Engineer: How does a nanobody grip a surface where greasy side chains sit among charges of both signs? That is the problem on this Nudix hydrolase domain-containing protein from Cystobacterineae.

The target is: MKRWVDALARTGYRGAYTLARLYWLVRHPRTEGVFVGVWHAGRVLLLQNSYKHQLSMPGGGMDGGESPEQAGARELHEEVGLRVEASTLRPVFETVGTSENKDDHVRFLELDVDHEPTLTIDDREVTWAAFIDLDTALRLPVSPLVRAYLEHARSRR

The starting nanobody is: EVQLQASGGGFVQPGGSLRLSCAASGSIRSINIVGWFRQAPGKEREFVSAILIRRGDSSYYADSVKGRFTISRDNSKNTVYLQMNSLRAEDTATYYCAPVEQASRPDNDDYWGQGTQVTVSS

Predicted structure:
Amino acid sequence: MKRWVDALARTGYRGAYTLARLYWLVRHPRTEGVFVGVWHAGRVLLLQNSYKHQLSMPGGGMDGGESPEQAGARELHEEVGLRVEASTLRPVFETVGTSENKDDHVRFLELDVDHEPTLTIDDREVTWAAFIDLDTALRLPVSPLVRAYLEHARSRR
Amino acid sequence: EVQLQASGGGFVQPGGSLRLSCAASGSIRSINIVGWFRQAPGKEREFVSAILIRRGDSSYYADSVKGRFTISRDNSKNTVYLQMNSLRAEDTATYYCAPVEQASRPDNDDYWGQGTQVTVSS
């Protein structure tokens, strides 16, 4: 194991991150993100990323030229191995917030499945994923954005 | 497959305390989230508390038990605990522990085991 190479990479990452935060402070850029609520029998798909403390849902940033539905379908495949048509994802909720000196525009899509799908995770970026009933999910350490979505879903489902 | 077994129930007066144990048959670190659930006669099984094993033992509670119950674990004994204080008659139930994802499955009664009975009576 090359520990000094890892230390240099971490230092470089911190430096790049600091410069990005200074840029964001001056420019205040907008970022676009998507999350997908996948539902089966009153349970929602949650996941754990290796680099976060809080639980989340499938999702991520939008690539250039993607619709939110295309990004959601791509993230479902990349993170949990689900293959779905973008047209089956329904937009249901969105929010705008500020984090790290940037504006975040996050859209939530929904998918209801008739059968619990088989999940495939890479155990590197996503280390755990499971369907969790809504009441329990609201009592778990989910991210603030996911919590807002789950509260919204509770009022509708 | 890691199995979880609840124990430590009993009879107690209102205001009393009990400590339940949830012992794992294998490494509890293979489970991300351990939950406590309870079921009173004629009622549905309900969430009591959970602990997130892999992320600093973060703990969570149902509103009805918050401030009275404490969930914790001991890595050296491969066991999760539920300390129940200020017990009330409505806490009377059979208590179960399970991985949260298995508890969320509607047809998974084989994973619940026998549980442990807690009876709060004057």
């Amino acid at each position: 194991m090359k520990r000094w190479v890892d230390a240099l990479a971490r230092t470089g990452y911190r430096g790049a991150y600091t410069l990005a935060r200074l840029y964001w402070l001056v420019r205040h850029p907008r970022t676009e993100g998507v999350f997908v609520g996948v539902w089966h029998a009153g349970r929602v798909l949650l996941l754990q990323n290796s680099y976060k403390h809080q639980l989340s849902m499938p999702g991520g940033g939008m690539d250039g030229g993607e619709s939110p539905e295309q990004a959601g379908a791509r993230e479902l495949h990349e993170e949990v191995g689900l293959r779905v048509e973008a047209s089956t994802l329904r937009p249901v909720f969105e929010t705008v917030g500020t984090s790290e000196n940037k504006d975040d525009h996050v859209r939530f899509l929904e998918l209801d499945v008739d059968h619990e799908p088989t999940l495939t995770i890479d155990d590197r970026e996503v280390t755990w994923a499971a369907f969790i009933d809504l009441d329990t999910a609201l009592r778990l350490p989910v991210s603030p954005l996911v919590r807002a979505y789950l509260e919204h879903a509770r009022s509708r489902r | 497959e890691v199995q979880l077994q609840a124990s430590g129930g009993g009879f107690v007066q209102p205001g009393g305390s009990l400590r339940l144990s949830c012992a794992a048959s294998g490494s509890i670190r293979s489970i991300n989230i351990v939950g406590w659930f309870r079921q009173a006669p004629g009622k549905e099984r309900e969430f009591v508390s959970a602990i997130l094993i892999r992320r600093g033992d973060s703990s969570y509670y149902a509103d009805s038990v918050k401030g009275r119950f404490t969930i914790s674990r001991d890595n050296s004994k491969n066991t999760v605990y539920l300390q129940m204080n200020s017990l009330r008659a409505e806490d009377t139930a059979t208590y179960y522990c399970a991985p949260v994802e298995q508890a969320s499955r509607p047809d998974n009664d084989d994973y619940w085991g026998q549980g442990t009975q807690v009876t709060v009576s004057s």

Analyst: It has to cover the nonpolar patches while giving any buried charge a partner. All structures and outcomes here are computed, not measured. Numbering is sequential along each chain, with no antibody scheme. Replacements are always in the binder, and each round is compared with the working design, the best so far.

Engineer: In CDR3, Glu101 rests on target Ala130, while Ser104 touches Ile132 and hydrogen-bonds to Asp133. Would Glu101Pro + Ser104Ile tighten or loosen the grip?

Analyst: Loosen it greatly, by prediction, leaving no reliable pose. Isoleucine lacks serine's hydroxyl and proline constrains the loop, so either could be responsible.

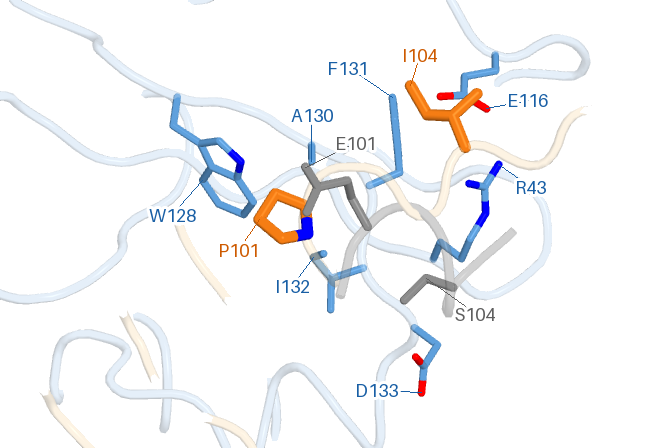
Ser104Ile + Glu101Pro overlaid on the earlier pose near target Ala130 and Asp133, with old side chains gray, new ones orange and target residues blue. Each close-up shows one of several predicted models, with close polar atoms joined by dashes; the description keeps to bonds found in a majority of the models.

Engineer: Val100 grazes target Ile132, Thr136 and Leu140. Would skipping Val100Thr + Ser104Pro mean missing a better binder?

Analyst: No, predicted binding falls sharply, and the placement is uncertain. Proline cannot donate hydrogen bonds to target Asp133, which may contribute.

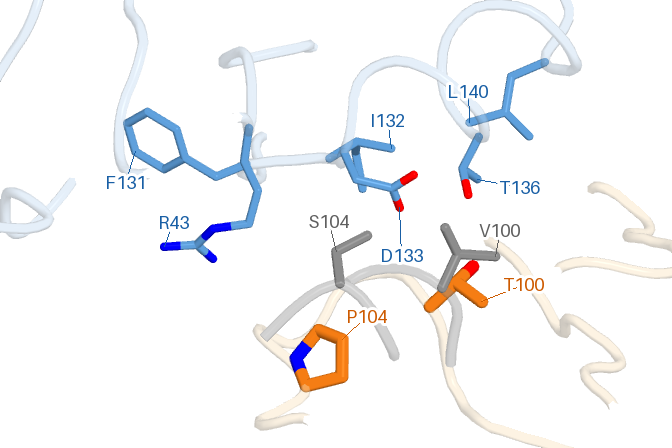
Ser104Pro + Val100Thr overlaid on the earlier pose near target Ile132, Asp133 and Leu140.

Engineer: CDR2's Arg55 contacts target Gln48 and Ser50's backbone; Arg105 pairs with target Glu116 near Arg43. Is Arg55Ser + Glu101Leu + Arg105His a gain or a loss?

Analyst: A large predicted loss, without a dependable pose. Removing three charged side chains together obscures the cause.

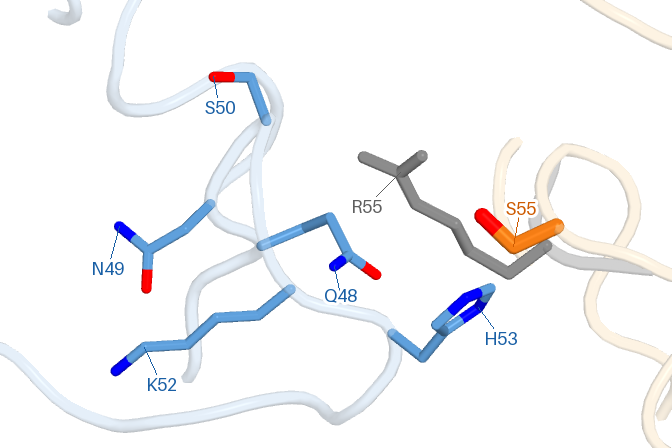
Arg55Ser overlaid on the earlier pose near target Gln48 and Ser50.

Engineer: Leu52 brushes target Gln48, His53 and Pro141. Would Leu52Tyr + Arg55Asp make a stronger or weaker binder?

Analyst: Neither; predicted binding is comparable. Tyr52 lies against target Pro141 and hydrogen-bonds to His53's backbone, while Asp55 only skims Thr127. Gains and losses may cancel, and the starting design stays.

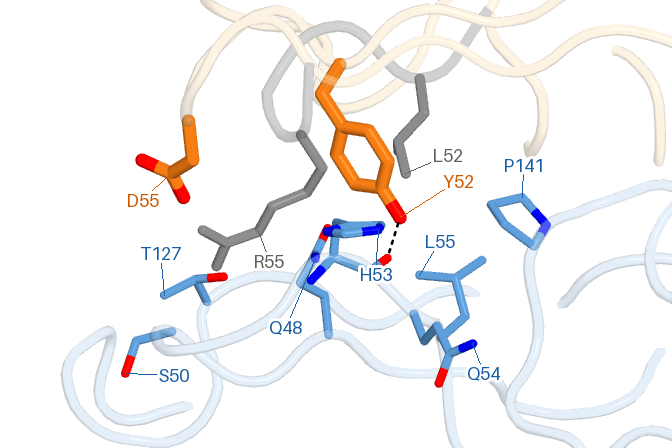
Leu52Tyr + Arg55Asp near target His53, Thr127 and Pro141.

Engineer: CDR1's Asn32 sits against target Trp128. Is Asn32Arg + Ser104Gln a poorer binder?

Analyst: Yes, far poorer in the model, which finds no convincing placement. Both side chains grow and might not fit.

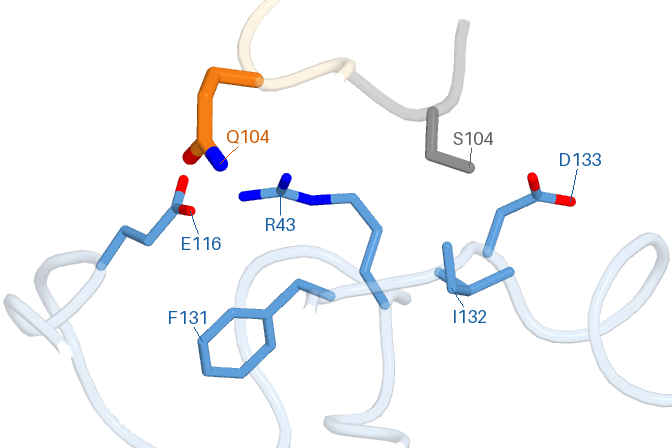
Ser104Gln overlaid on the earlier pose near target Ile132 and Asp133.

Engineer: Ser58 has no lasting contact, and Pro106 just reaches target Arg43. What does Ser58Ala + Pro106Ser do to the grip?

Analyst: It is predicted to loosen it, with an uncertain pose. Such sparse contacts explain little, though proline may brace CDR3.

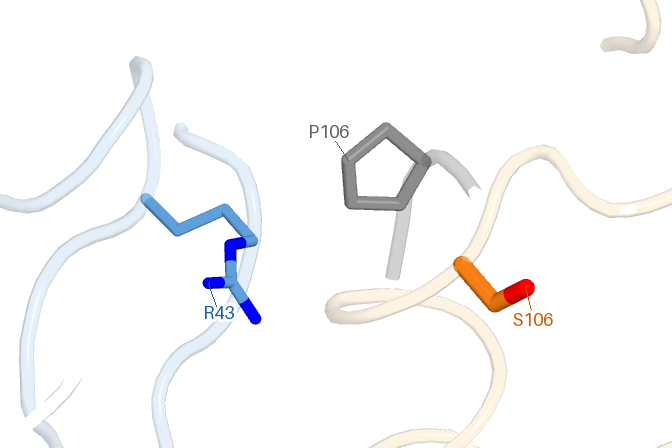
Pro106Ser overlaid on the earlier pose near target Arg43.

Engineer: Asp57 has no steady partner, and Ser104 still holds target Asp133. I'm tempted to drop Asp57Gly + Ser104Lys. Would I miss a better binder?

Analyst: Yes, it is predicted to bind better and becomes the working design. Lys104 lies along target Asp133 and forms a salt bridge with Asp135, while binder Ala103 gains a backbone hydrogen bond to target Arg43. Complementary charge plausibly helps, although Gly57, still without a partner, could contribute.

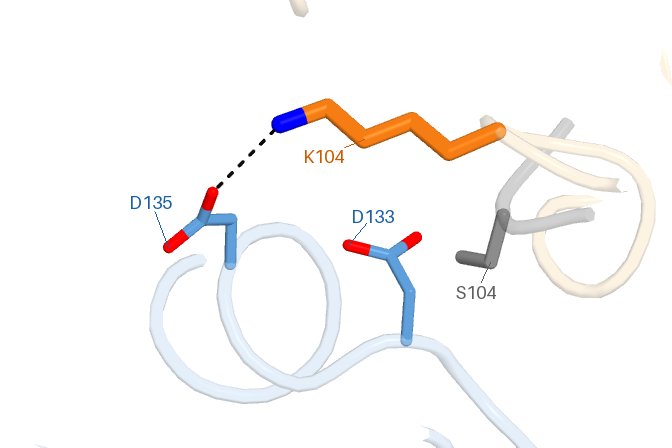
Ser104Lys near target Asp133 and Asp135, with the old binder overlaid on the new pose.

Engineer: Besides touching target Ala130, Glu101 now has a backbone hydrogen bond with Arg43. Is Glu101Asp + Lys104Ser a gain or a loss?

Analyst: A predicted loss. Asp101 only skims the target, and Ser104 hydrogen-bonds to Asp133 but gives up the Asp135 salt bridge. Several contacts with target Arg43 also vanish, so shorter reach and lost charge are both suspects.

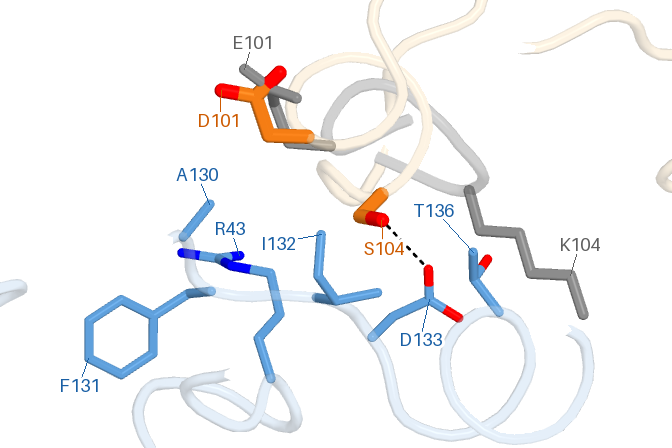
Lys104Ser + Glu101Asp near target Arg43, Ala130 and Asp133, with the old binder overlaid on the new pose.

Engineer: Ile33 nestles against target Leu55, Trp128 and Leu140. Leu52 grazes the target's Gln48 and His53, and Arg105 engages its Arg43, Glu116 and Phe131. Stronger or weaker with Ile33Val + Leu52Val + Arg105Asn?

Analyst: Much weaker, as modelled, with no trustworthy pose. All three shrink, probably sacrificing both nonpolar and polar contact.

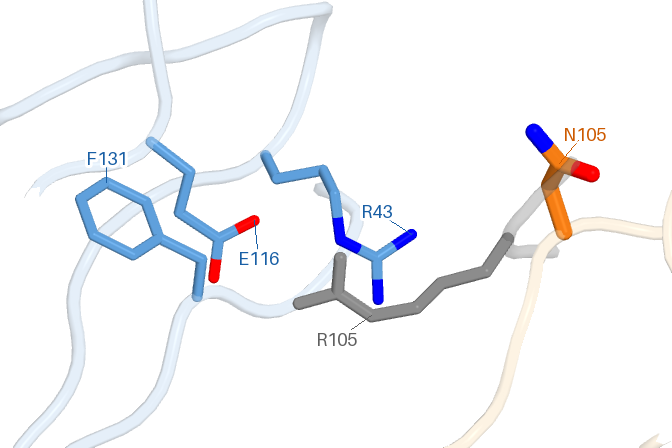
Arg105Asn overlaid on the earlier pose near target Arg43, Glu116 and Phe131.

Engineer: Arg54 hydrogen-bonds to target Thr127's backbone, while Arg55 now lacks a stable partner. Is Arg54Met + Arg55Gln a poorer binder?

Analyst: No, it is predicted to be better, and both carry forward. Met54 skims target Thr127, Gln55 brushes Arg14 and His53, and binder Ile31 gains a backbone hydrogen bond to target Trp128. Shedding positive charge near target Arg14 might help, but these light contacts settle little.

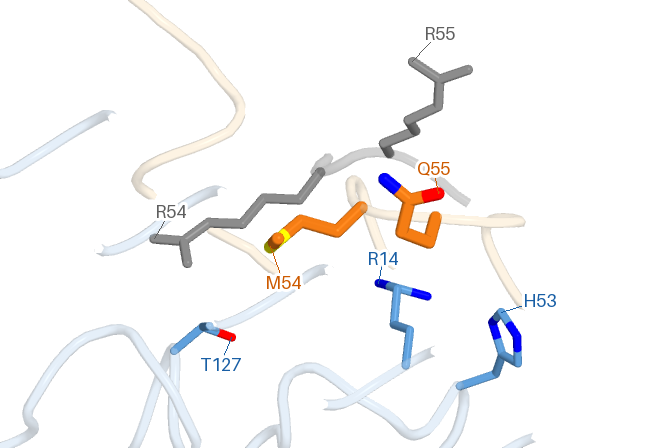
Arg55Gln + Arg54Met near target Arg14, His53 and Thr127.

Engineer: Ala103 has its backbone bond to target Arg43. Would Ala103Tyr tighten or loosen the grip?

Analyst: Tighten it, the prediction says, so Tyr103 stays. That bond persists, yet others disappear, including Lys104's salt bridge to target Asp135. The gain belongs to this replacement, but the contacts don't explain it.

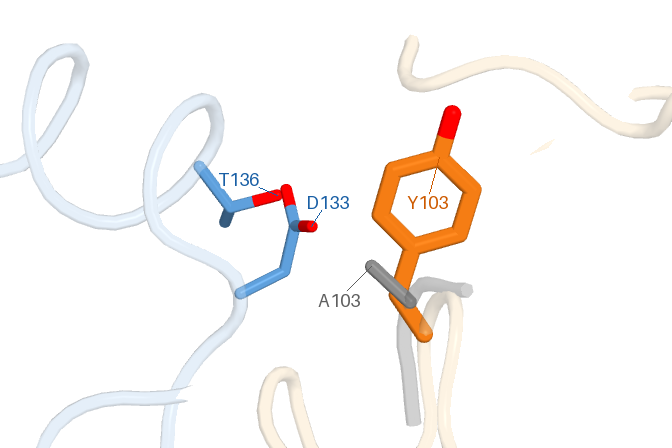
Ala103Tyr near target Asp133 and Thr136.

Engineer: Asn32 leans on target Trp128, and Pro106 now on Ala41. Would leaving out Asn32Phe + Pro106Arg cost me a better binder?

Analyst: No, expected binding declines. Phe32 reaches target Gln48, Leu55 and Trp128, but Arg106 finds no steady partner and binder Ile31 loses its backbone bond. The added packing seems not to offset those losses.

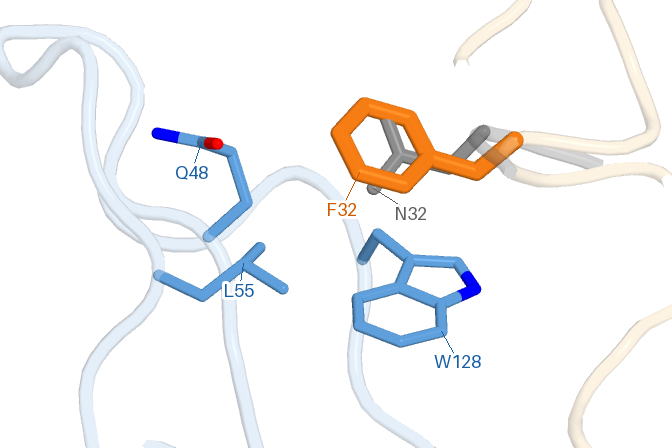
Asn32Phe near target Gln48, Leu55 and Trp128.

Engineer: Ile31 has that bond to target Trp128; Lys104 touches target Asp133 and has a backbone bond with Arg43. Gain or loss for Ile31Trp + Lys104Glu?

Analyst: A heavy predicted loss, with the pose unresolved. Glutamate could be repelled by the target's aspartates, though tryptophan's bulk may also interfere.

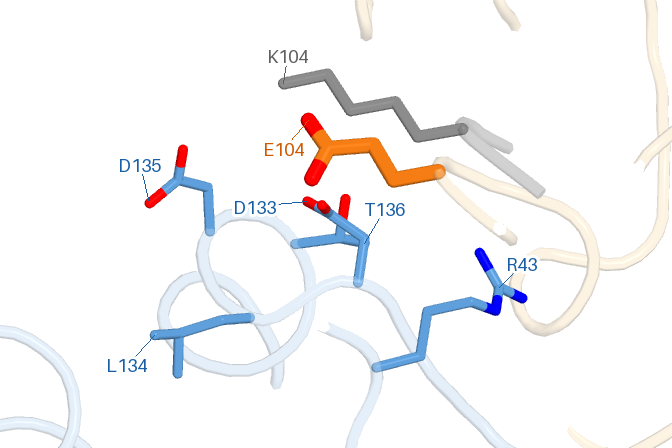
Lys104Glu overlaid on the earlier pose near target Arg43, Asp133 and Asp135.

Engineer: Asn32, Arg105 and Pro106 contact target Trp128, Glu116 and Ala41, respectively. Would you call Asn32Asp + Arg105Pro + Pro106Leu stronger or weaker?

Analyst: Far weaker by prediction, and not reliably placed. Moving the proline may distort CDR3 while removing its salt bridge, and Asp32 brings charge beside a nonpolar patch.

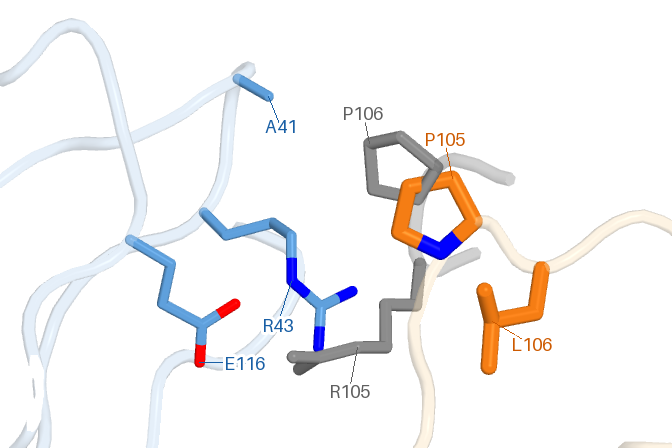
Arg105Pro + Pro106Leu overlaid on the earlier pose near target Ala41, Arg43 and Glu116.

Engineer: Lys104 still contacts target Asp133 and Arg43. Is Lys104Ser alone a poorer binder?

Analyst: Yes, much poorer in the prediction. Ser104 regains its hydrogen bonds to target Asp133 and CDR2 adds contacts, but Glu101 loses its bond with target Arg43. This isolates lysine's value, which I infer comes from a long, positive side chain beside an acidic patch.

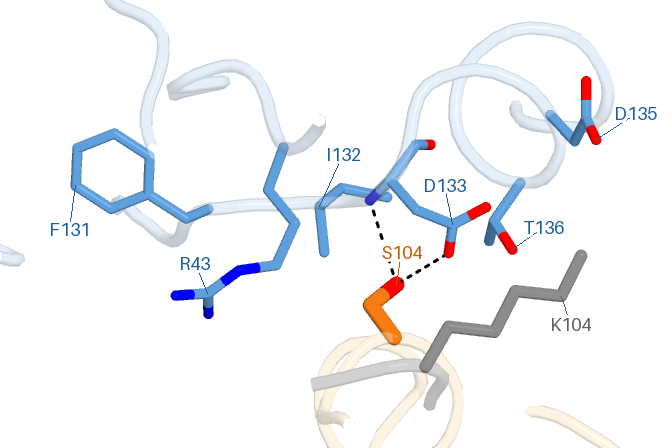
Lys104Ser near target Ile132, Asp133 and Asp135.

Engineer: Leu52 now rests on target Pro141, and Arg105 touches Arg43 while pairing with Glu116. Does Leu52Met + Arg105Lys tighten or loosen things?

Analyst: It tightens the modelled grip, and both are kept. Met52 still meets target Pro141; Lys105 stays against Arg43 but loses the salt bridge. Flexible methionine may fit better, or repulsion from target Arg43 may ease.

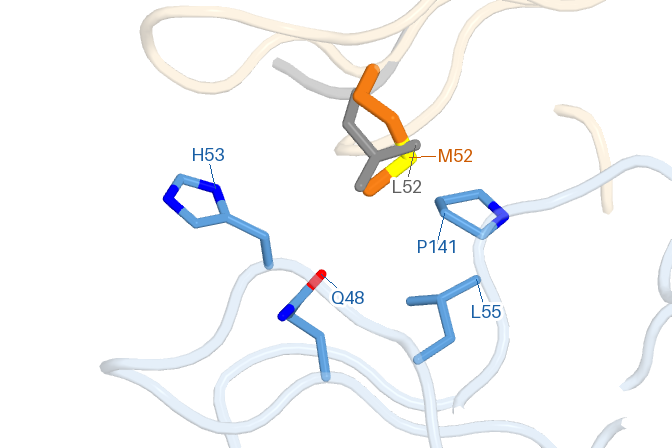
Leu52Met near target His53, Leu55 and Pro141.

Engineer: Met54 grazes target Gln48, Gln55 grazes His53, and Lys105 lies against Arg43. If I drop Met54Arg + Gln55Trp + Lys105Arg, do I miss a better binder?

Analyst: Yes, keep it; predicted binding improves, making this the working design. Trp55 spreads over target Gln48, Lys52 and His53, and the arginines recover their links to target Thr127 and Glu116. Binder Asn32 also hydrogen-bonds to target Gln48. The broad ring plausibly helps, but cannot take sole credit.

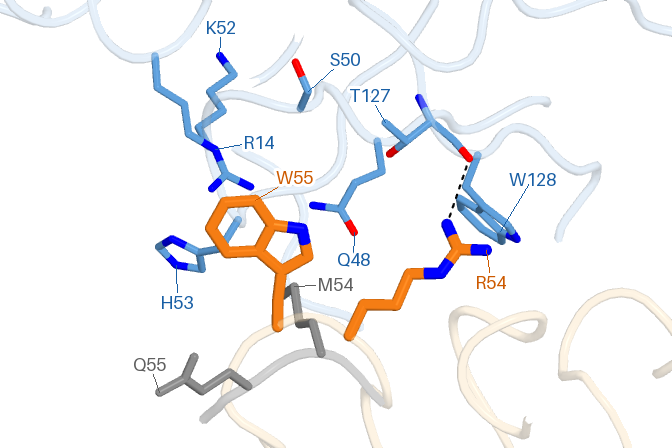
Gln55Trp + Met54Arg near target Gln48, Lys52, His53 and Thr127, with the old binder overlaid on the new pose.

Engineer: Which design is best overall?

Analyst: That last one, which amounts to Leu52Met + Arg55Trp + Asp57Gly + Ala103Tyr + Ser104Lys. It is predicted to bind far better than the start, with a confidently modelled interface.

Its sequence is: EVQLQASGGGFVQPGGSLRLSCAASGSIRSINIVGWFRQAPGKEREFVSAIMIRWGGSSYYADSVKGRFTISRDNSKNTVYLQMNSLRAEDTATYYCAPVEQYKRPDNDDYWGQGTQVTVSS

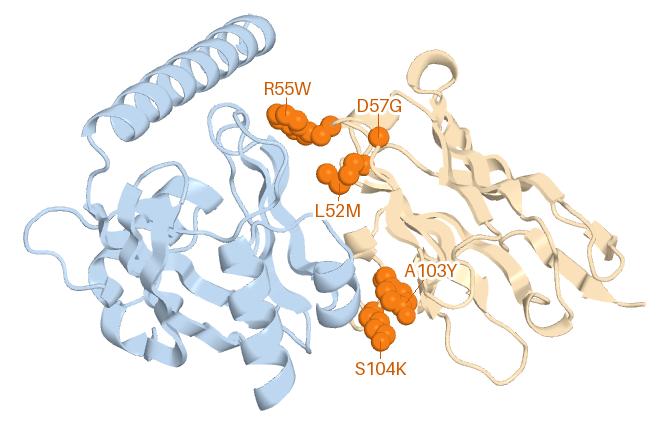
The final complex, with target pale blue, binder pale orange and side chains that differ from the start as orange spheres.

Engineer: So what does this target want?

Analyst: The predictions most clearly favor Lys104 and Tyr103, each tested alone and both ending up against target Asp133. They also favor keeping Glu101, a positive residue at 105, and Pro106, around target Arg43.

The best model covers target Trp128 and Leu140 with binder Ile33, with polar Asn32 alongside. Framework Phe47 and Tyr60 meet target Arg139, nonpolar Met52 meets Pro141, and aromatic Trp55 covers Gln48 and His53. Binder position 54 accommodates arginine or methionine.

The predictions disfavor serine at 104 and, on evidence from combined replacements only, acid there, new prolines in CDR3, or changes at 32 and 106. Extra contacts alone do not guarantee better predicted binding.